Scientist: The target is pyridoxamine 5'-phosphate oxidase from Actinomycetes.

Target sequence: MTTPSALPAEVTGVLDRYFTAELSTHARDHTPVTVPVAPLWLPERGQILVTTGIGVPHKAFRARRDPRVALLYSNPVASGLDDPPAVLVQGNASVSEIVTWDDELARQFHKVWTAQPKGVGADPITKRLFWWYYMRLEIHIRPVRIRWWPGRDMTAAPHEEVLL

Starting minibinder: HKSSAEVLEEHLREVVPILRELGIPEDSIRRVSEAIREADGNRVHAVLKDAFKAMGLDDEDAFEAAAIVINYLGGRYMAKVLASQ

Computed backbone of the complex, before any changes:
Amino acid sequence: MTTPSALPAEVTGVLDRYFTAELSTHARDHTPVTVPVAPLWLPERGQILVTTGIGVPHKAFRARRDPRVALLYSNPVASGLDDPPAVLVQGNASVSEIVTWDDELARQFHKVWTAQPKGVGADPITKRLFWWYYMRLEIHIRPVRIRWWPGRDMTAAPHEEVLL
Amino acid sequence: HKSSAEVLEEHLREVVPILRELGIPEDSIRRVSEAIREADGNRVHAVLKDAFKAMGLDDEDAFEAAAIVINYLGGRYMAKVLASQ
Repeated sequence: MTTPSALPAEVTGVLDRYFTAELSTHARDHTPVTVPVAPLWLPERGQILVTTGIGVPHKAFRARRDPRVALLYSNPVASGLDDPPAVLVQGNASVSEIVTWDDELARQFHKVWTAQPKGVGADPITKRLFWWYYMRLEIHIRPVRIRWWPGRDMTAAPHEEVLL
Repeated sequence: HKSSAEVLEEHLREVVPILRELGIPEDSIRRVSEAIREADGNRVHAVLKDAFKAMGLDDEDAFEAAAIVINYLGGRYMAKVLASQ
């Protein structure tokens, strides 16, 4: 059993606190497609969750066809971290069927909505009115390799951890 | 001044011709209406996706078409609920 605490605190801090990351997936012709996403670090699983609404499914379709993906954590805005490293995650994705509500989705909504003055709640009435919004595909990313640059000094060789 | 049940039934009456115009079979329209009444979004999507596949769309195109219909119908329902206040 691989322990989740093998990563330095400065790296797990980025995984936990950043509100956005850049997700790279492969198109059918194997060219890269990069889009912004809202990542959620799941330390108990050693995985990163990304979700997408069913109306914007193509990033999930791409990750399902070719599970090799990357996440770049490049934007520390609103993270509350002091001089965090740049972090690059390379990993393998698994894509769920449509999820209408589960504990992980609830955790992602909580993170996103605590960063905003108002948000759609998870109460039964709101879920009944907005059920179409809660219909999402979950992309679970298992890191295979993580690289990081302390102080975001990209001129230096990164630190690296290979996971399995 | 309408009850929530009245608003839902008006919505469902409007859903039928929309789906019919898209070519959705009557049995599928009935099943979609039942699923909407139960707020069972996964069944709405599954029924619509199967109908679009039967019309010739591949799996991914059918998935997306069903999702577009769901987003459209959801928006109409929300507008109807807000207008009923």

Colleague: All structures and binding outcomes here are computed, not measured.

Scientist: The first step is Gly74Tyr in the binder's fourth helix, where glycine only grazes target Trp132. What happens?

Colleague: Predicted binding is reduced, so the starting design remains the current lead. Tyrosine hydrogen-bonds to the target's Leu129 backbone and rests against Phe130 and Trp132, but binder Ile70 loses target Met135. Fitting the ring may disturb nearby packing.

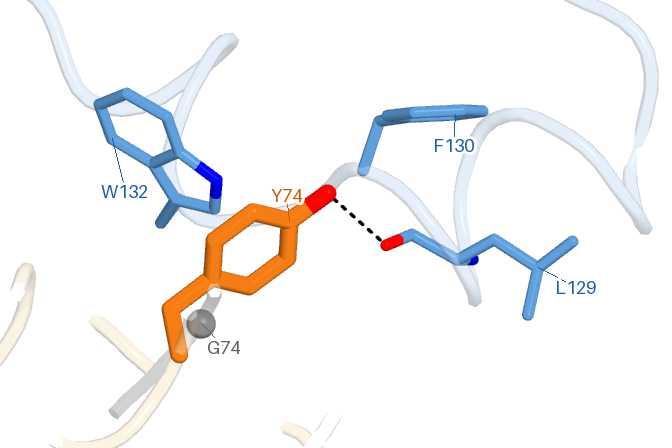
Gly74Tyr beside target Leu129, Phe130 and Trp132, with the old residue gray, the new one orange and the target's residues blue. Here and below, any dashes link polar atoms that lie close in one sampled model; some don't hold up in repeat predictions, and the text doesn't count them.

Scientist: And Glu60Asp/Glu64Gln, in the same helix? Glu60 forms salt bridges with target Arg28 and Arg65 and touches Phe61, while Glu64 packs against and hydrogen-bonds to target His58.

Colleague: Predicted binding is essentially unchanged, and neither is kept. Asp60 retains those contacts, and Gln64 keeps the hydrogen bond while leaning on target Pro57. Preserving the polar pairings seems sufficient.

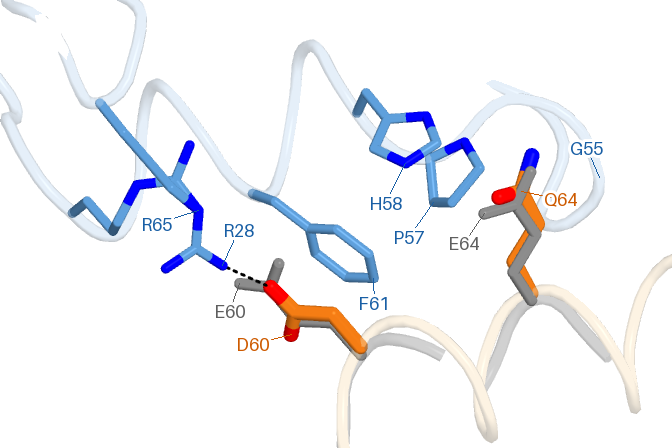
Glu60Asp/Glu64Gln with target Arg28, Pro57, His58, Phe61 and Arg65.

Scientist: What about Phe63Tyr/Glu64Asp? Phe63 sits among the target's Ile54, Pro57, Phe61, Ile98 and Leu137, next to Glu64's bond with target His58.

Colleague: Predicted affinity is far lower, with no reliable bound arrangement. A hydroxyl may be costly to bury in that hydrophobic pocket, though the shorter acid could contribute.

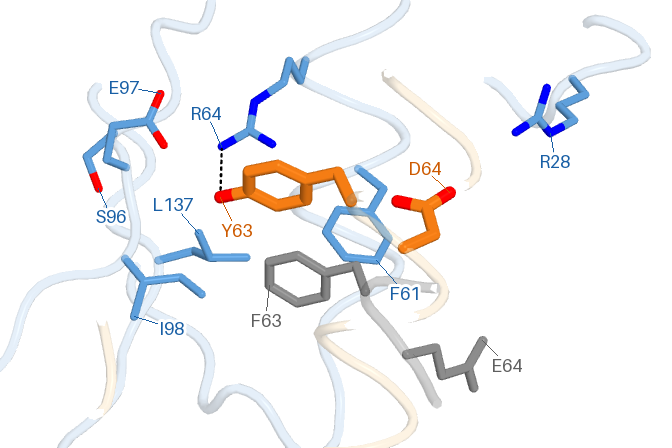
Phe63Tyr/Glu64Asp with target Arg28, Phe61, Ile98 and Leu137.

Scientist: Take Ala67Leu/Val81Leu, also in helix four. Ala67 touches target Ile54, and Val81 touches target Leu129.

Colleague: That ranks lower. Leu67 reaches target Ile54, Phe61 and Ile98, and Leu81 adds target Phe130, but the binder shifts and its Phe63 loses target Ile54 and Pro57. Leu67 probably competes for the pocket Phe63 uses.

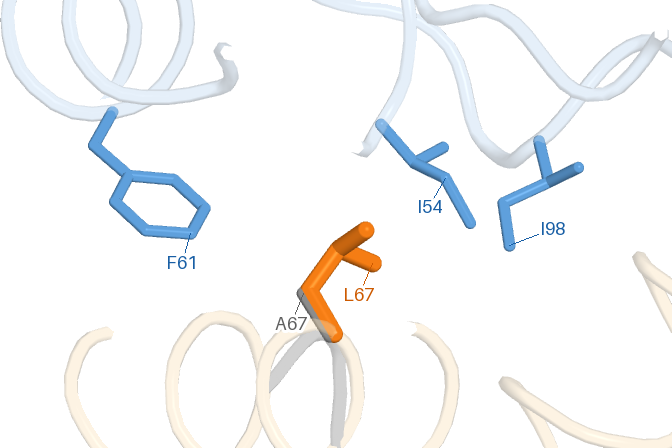
Ala67Leu with target Ile54, Phe61 and Ile98, the old binder overlaid on the new pose.

Scientist: How does Phe63Leu/Ile70Leu fare? Phe63 fills that pocket, and Ile70 lies against target Trp131, Trp132 and Met135.

Colleague: It is computed to be strongly unfavorable, and the binder cannot be placed with confidence. Both side chains stay hydrophobic, so shape presumably matters, though the two effects cannot be separated.

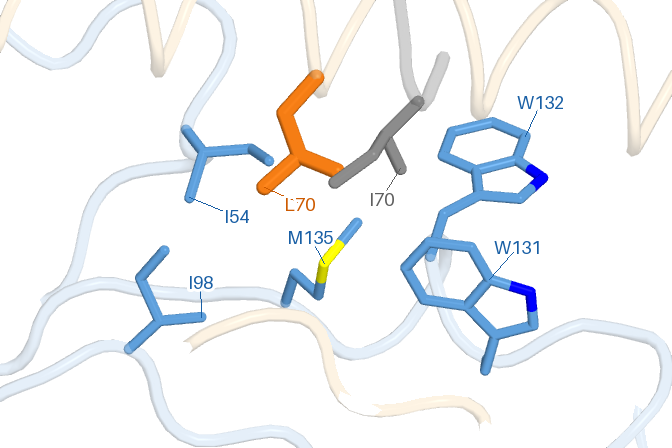
Ile70Leu with target Trp131, Trp132 and Met135.

Scientist: Phe63Arg/Ala67Thr changes the same pocket residue and the alanine on target Ile54. What follows?

Colleague: Predicted binding is greatly reduced, leaving no trustworthy contacts to inspect. Burying a charge among nonpolar residues is a likely penalty, and threonine may add crowding.

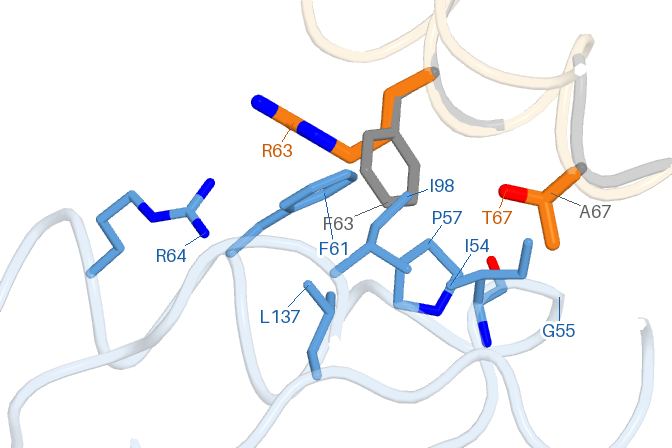
Phe63Arg/Ala67Thr overlaid on the earlier pose, with target Ile54, Phe61, Ile98 and Leu137.

Scientist: And Phe63Ile/Ala67Ile, replacing those same two neighbors of target Ile54?

Colleague: It ranks far lower, again without a dependable pose. Branched isoleucine may be a poor substitute for a flat ring at 63 and too bulky at 67. The starting design is still the current lead.

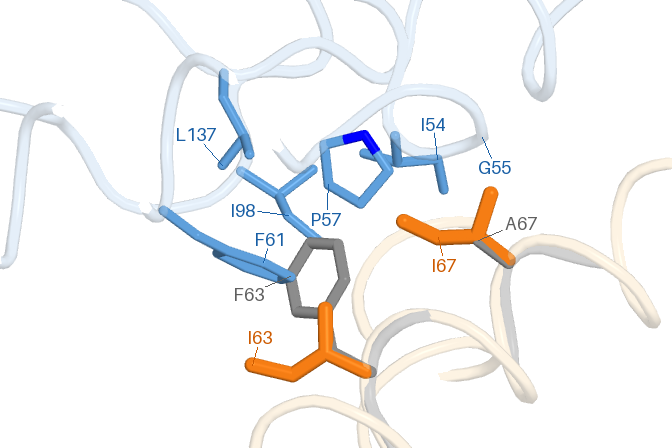
Phe63Ile/Ala67Ile overlaid on the earlier pose, with target Ile54, Pro57, Phe61 and Ile98.

Scientist: Next is Glu64Asp/Ile70Thr. Glu64 meets target His58, while Ile70 meets target Trp131, Trp132 and Met135.

Colleague: The pair is predicted to impair binding. Asp64 keeps the hydrogen bond but loses its packing, and Thr70 loses target Trp132. The smaller side chains probably cover this surface less well. Since Asp64 permits a bound pose here, Tyr63 looks the likelier cause of the Phe63Tyr/Glu64Asp result.

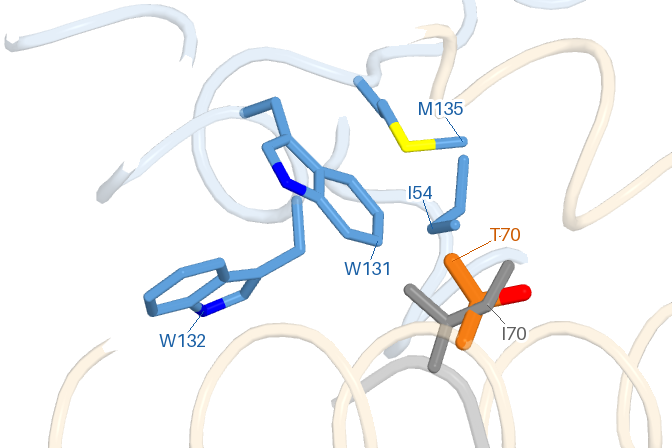
Ile70Thr with target Ile54, Trp131, Trp132 and Met135.

Scientist: What of Ser33Val/Asn71Tyr? Ser33, in helix two, has no persistent target contact, and Asn71, in helix four, just brushes target Gly55 and Trp132.

Colleague: Predicted binding is improved, and this becomes the current lead. Tyr71 packs against target Ile54, Gly55 and Trp132 and hydrogen-bonds to the backbone of the first two. A ring with a polar tip plausibly suits this mix of nonpolar surface and accessible backbone. Val33 makes no lasting contact, though an indirect contribution is possible.

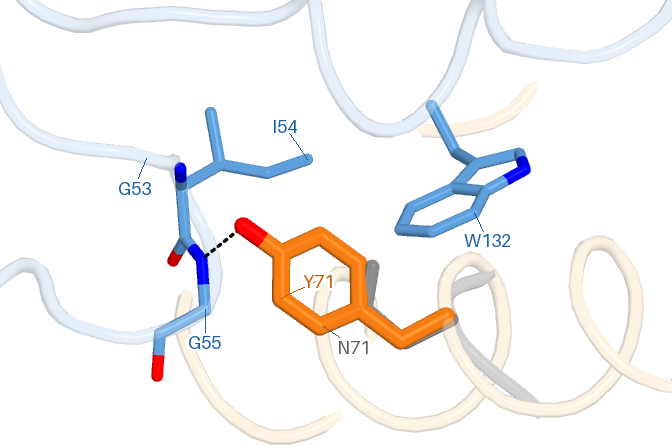
Asn71Tyr with target Gly53, Ile54, Gly55 and Trp132.

Scientist: Then Val44Ile/Tyr71Trp? Val44, in helix three, touches target Trp131, and Tyr71 has the contacts you just described.

Colleague: It ranks about level, so the current lead stays. Ile44 still meets target Trp131. Trp71 lacks the backbone hydrogen bonds but covers target Gly53, Gly55 and Trp132, so its broader ring may compensate.

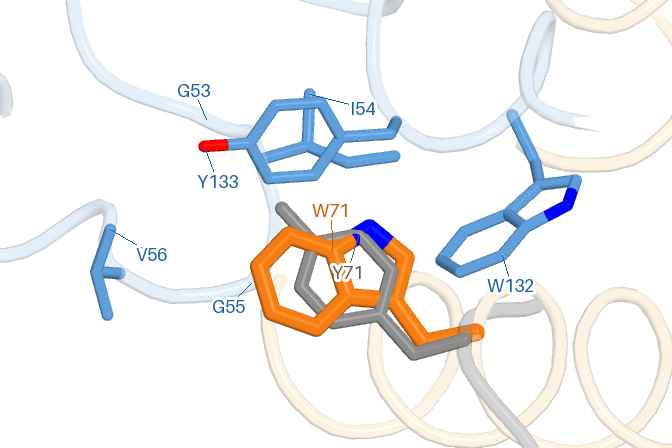
Tyr71Trp with target Gly53, Gly55 and Trp132.

Scientist: Ala67Gly removes the methyl group resting on target Ile54. What does that do?

Colleague: Predicted affinity is higher, and the substitution is carried forward. Gly67 only skims target Ile54 and Gly55, while binder Tyr71 gains target Gly53. Glycine usually costs helix stability, but here it may let the helix settle closer.

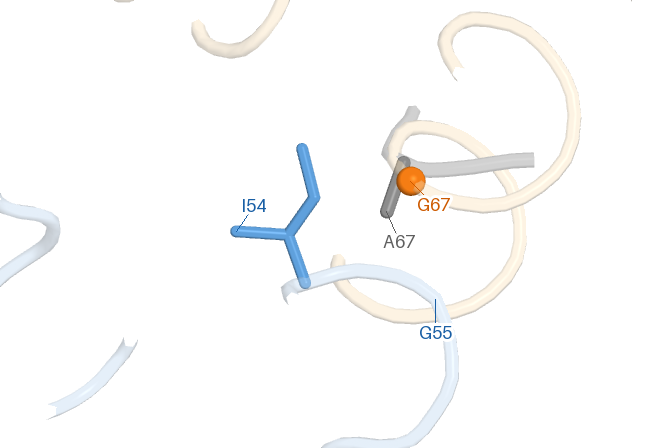
Ala67Gly with target Ile54 and Gly55.

Scientist: Consider Tyr71Asn/Ala79Glu. Tyr71 now covers target Gly53 through Gly55 and Trp132, while Ala79, farther along the helix, has no regular target partner.

Colleague: Predicted binding is about unchanged, and the pair is not adopted. Asn71 makes only glancing contact, and Glu79 nothing lasting. Binder Ile36, Arg37 and Tyr77 lose contacts with target Arg128, but the binder's Gly74 backbone gains a hydrogen bond to target Trp132, perhaps offsetting the losses.

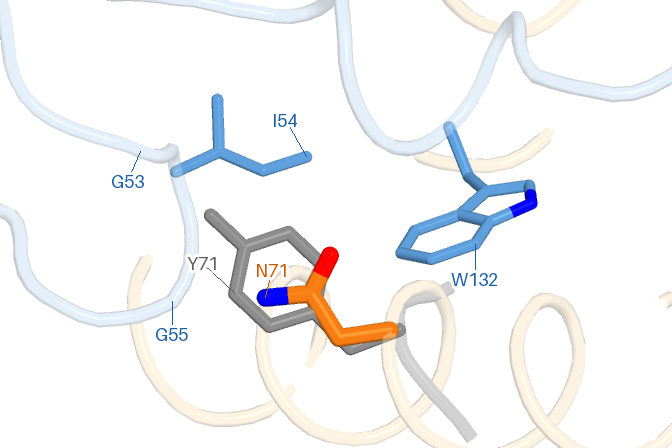
Tyr71Asn with target Gly53, Ile54, Gly55 and Trp132.

Scientist: And Tyr71Arg/Tyr77Arg? Besides Tyr71's patch, this involves Tyr77 in the same helix, which lies against target Arg128 and Leu129.

Colleague: That is computed to be unfavorable. Both arginines scarcely reach the target, and binder Val81 loses target Leu129. Flexible, charged chains probably pack less well than the rings, and target Arg128 may repel the binder's Arg77.

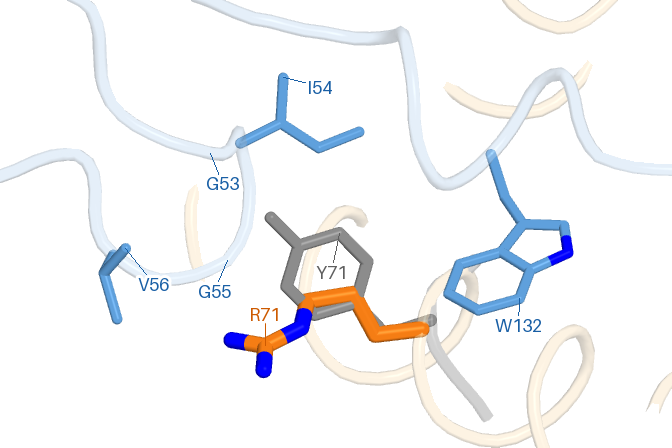
Tyr71Arg with target Gly55, Val56 and Trp132.

Scientist: How about Tyr71Asn/Gly75Pro? Tyr71 holds the target loop around Gly55, and Gly75, a helical turn away, lightly touches target Trp132.

Colleague: Predicted affinity is much the same, and the current lead stands. Asn71 hardly engages, but Pro75 packs against target Trp132. That may replace some of the tyrosine's contribution, despite proline's tendency to strain helices.

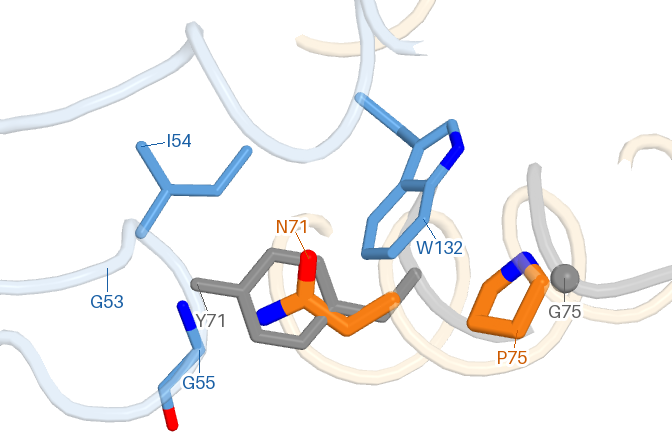
Tyr71Asn/Gly75Pro with target Ile54, Gly55 and Trp132.

Scientist: What does Gly67Leu do, at the glycine skimming target Ile54 and Gly55?

Colleague: It is predicted to impair binding severely. Leucine contacts target Ile54, Phe61 and Ile98, but binder Phe63 loses target Ile54, and binder Glu60 loses target Phe61. This lone substitution supports the inference that bulk at 67 displaces useful neighbors, even as new contacts appear.

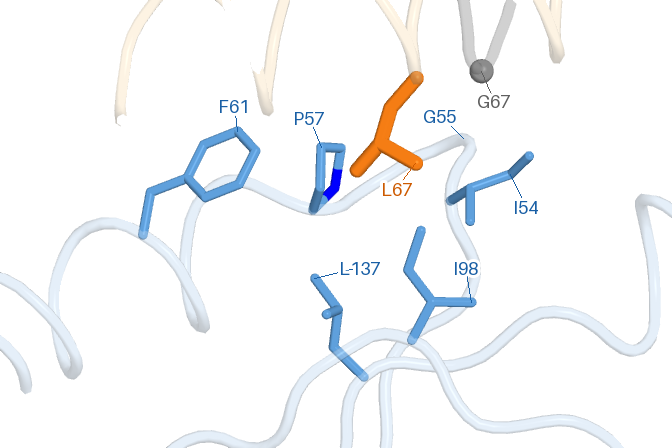
Gly67Leu with target Ile54, Phe61 and Ile98.

Scientist: And Gly67Ala/Tyr71Asn? Both old residues face target Ile54 and Gly55, the glycine loosely and the tyrosine through packing and hydrogen bonds.

Colleague: It ranks far lower. Ala67 regains target Ile54, but binder Ile70 loses it, Asn71 makes little contact, and the backbones of binder Ile36 and Arg37 lose their bonds to target Arg128. Asn71 is tolerated in the steps that keep Gly67, so the methyl group, alone or with the loss of tyrosine, is the likely cause.

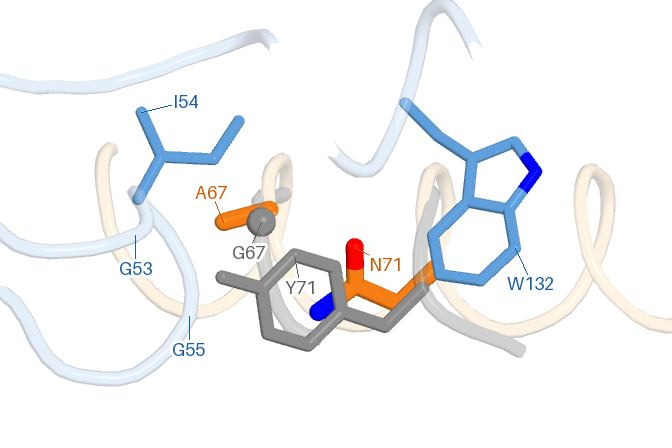
Gly67Ala/Tyr71Asn with target Gly53, Ile54, Gly55 and Trp132.

Scientist: In helix three, His45 rests on target Ile98. What happens with His45Trp?

Colleague: Predicted binding is reduced. Trp45 keeps target Ile98 and adds Met135, yet binder Tyr71 loses its hydrogen bonds to the target backbone. The larger ring may nudge the neighboring helix out of alignment.

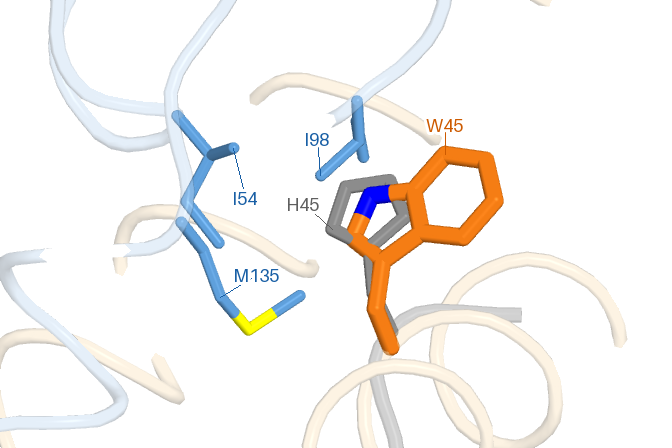
His45Trp with target Ile54, Ile98 and Met135.

Scientist: What about Ile36Asp/Asn42Leu? Ile36, in helix two, hydrogen-bonds through its backbone to target Arg128. Asn42, in helix three, grazes target Ile98, Thr100 and Met135.

Colleague: The pair is computed to be favorable and joins the current lead. Asp36 keeps the backbone bond and adds a salt bridge to target Arg128, Leu42 packs against target Ile98, and binder Ala39 gains target Trp131. Charge pairing and hydrophobic contact could both help, and neither substitution can be credited alone.

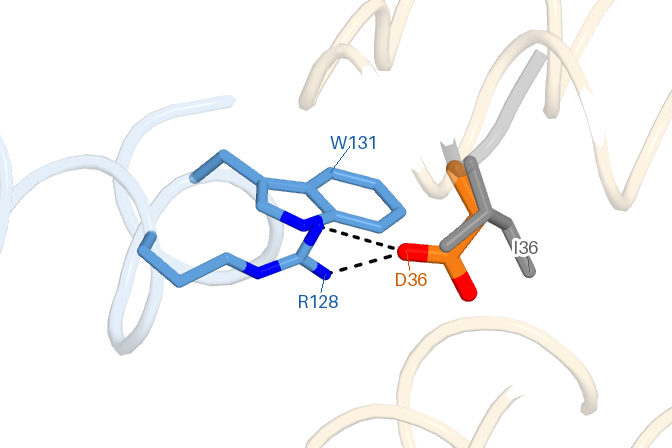
Ile36Asp with target Arg128 and Trp131.

Scientist: Which design ranks highest overall?

Colleague: That one, carrying Ser33Val/Ile36Asp/Asn42Leu/Ala67Gly/Asn71Tyr. It ranks far higher than the start, and its interface is predicted with confidence.

Final sequence: HKSSAEVLEEHLREVVPILRELGIPEDSIRRVVEADREADGLRVHAVLKDAFKAMGLDDEDAFEAAGIVIYYLGGRYMAKVLASQ

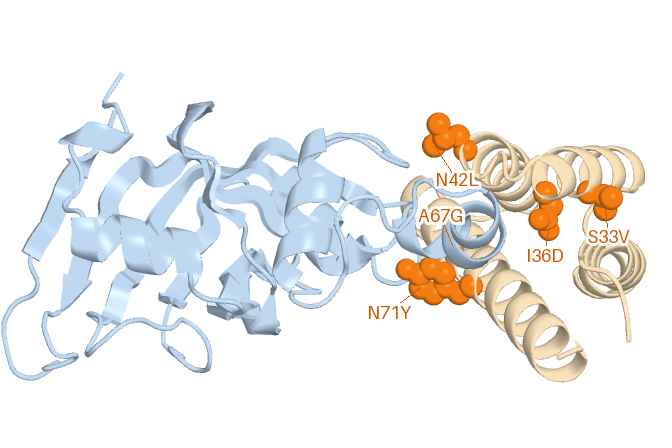
The final complex, with the target pale blue, the binder pale orange and side chains that differ from the start as orange spheres.

Scientist: So what does this target want from a binder?

Colleague: The predictions favor a largely hydrophobic face on helix four. Binder Phe63 fills the target pocket of Ile54, Pro57, Phe61, Ile98 and Leu137. Every step replacing it ranks far lower, although each includes a second substitution. Binder Val44, Ile70, Tyr77, Met78 and Val81 cover the target helix from Arg128 to Trp132, while binder Leu42 and His45 meet target Ile98. Glycine is favored at binder position 67. Tyrosine suits 71, though designs with tryptophan, or with asparagine alongside Gly67, can rank level with their tyrosine counterparts.

Around that face, the predictions favor an acid at binder position 60 for target Arg28 and Arg65, glutamate or glutamine at 64 for target His58, and probably an acid at 36 for target Arg128. They argue against bulk at 67, tryptophan at 45 and tyrosine at 74, and less certainly against a small polar residue at 70 or arginines at 71 and 77. A larger side chain that gains contacts while dislodging its neighbors tends to lower predicted affinity.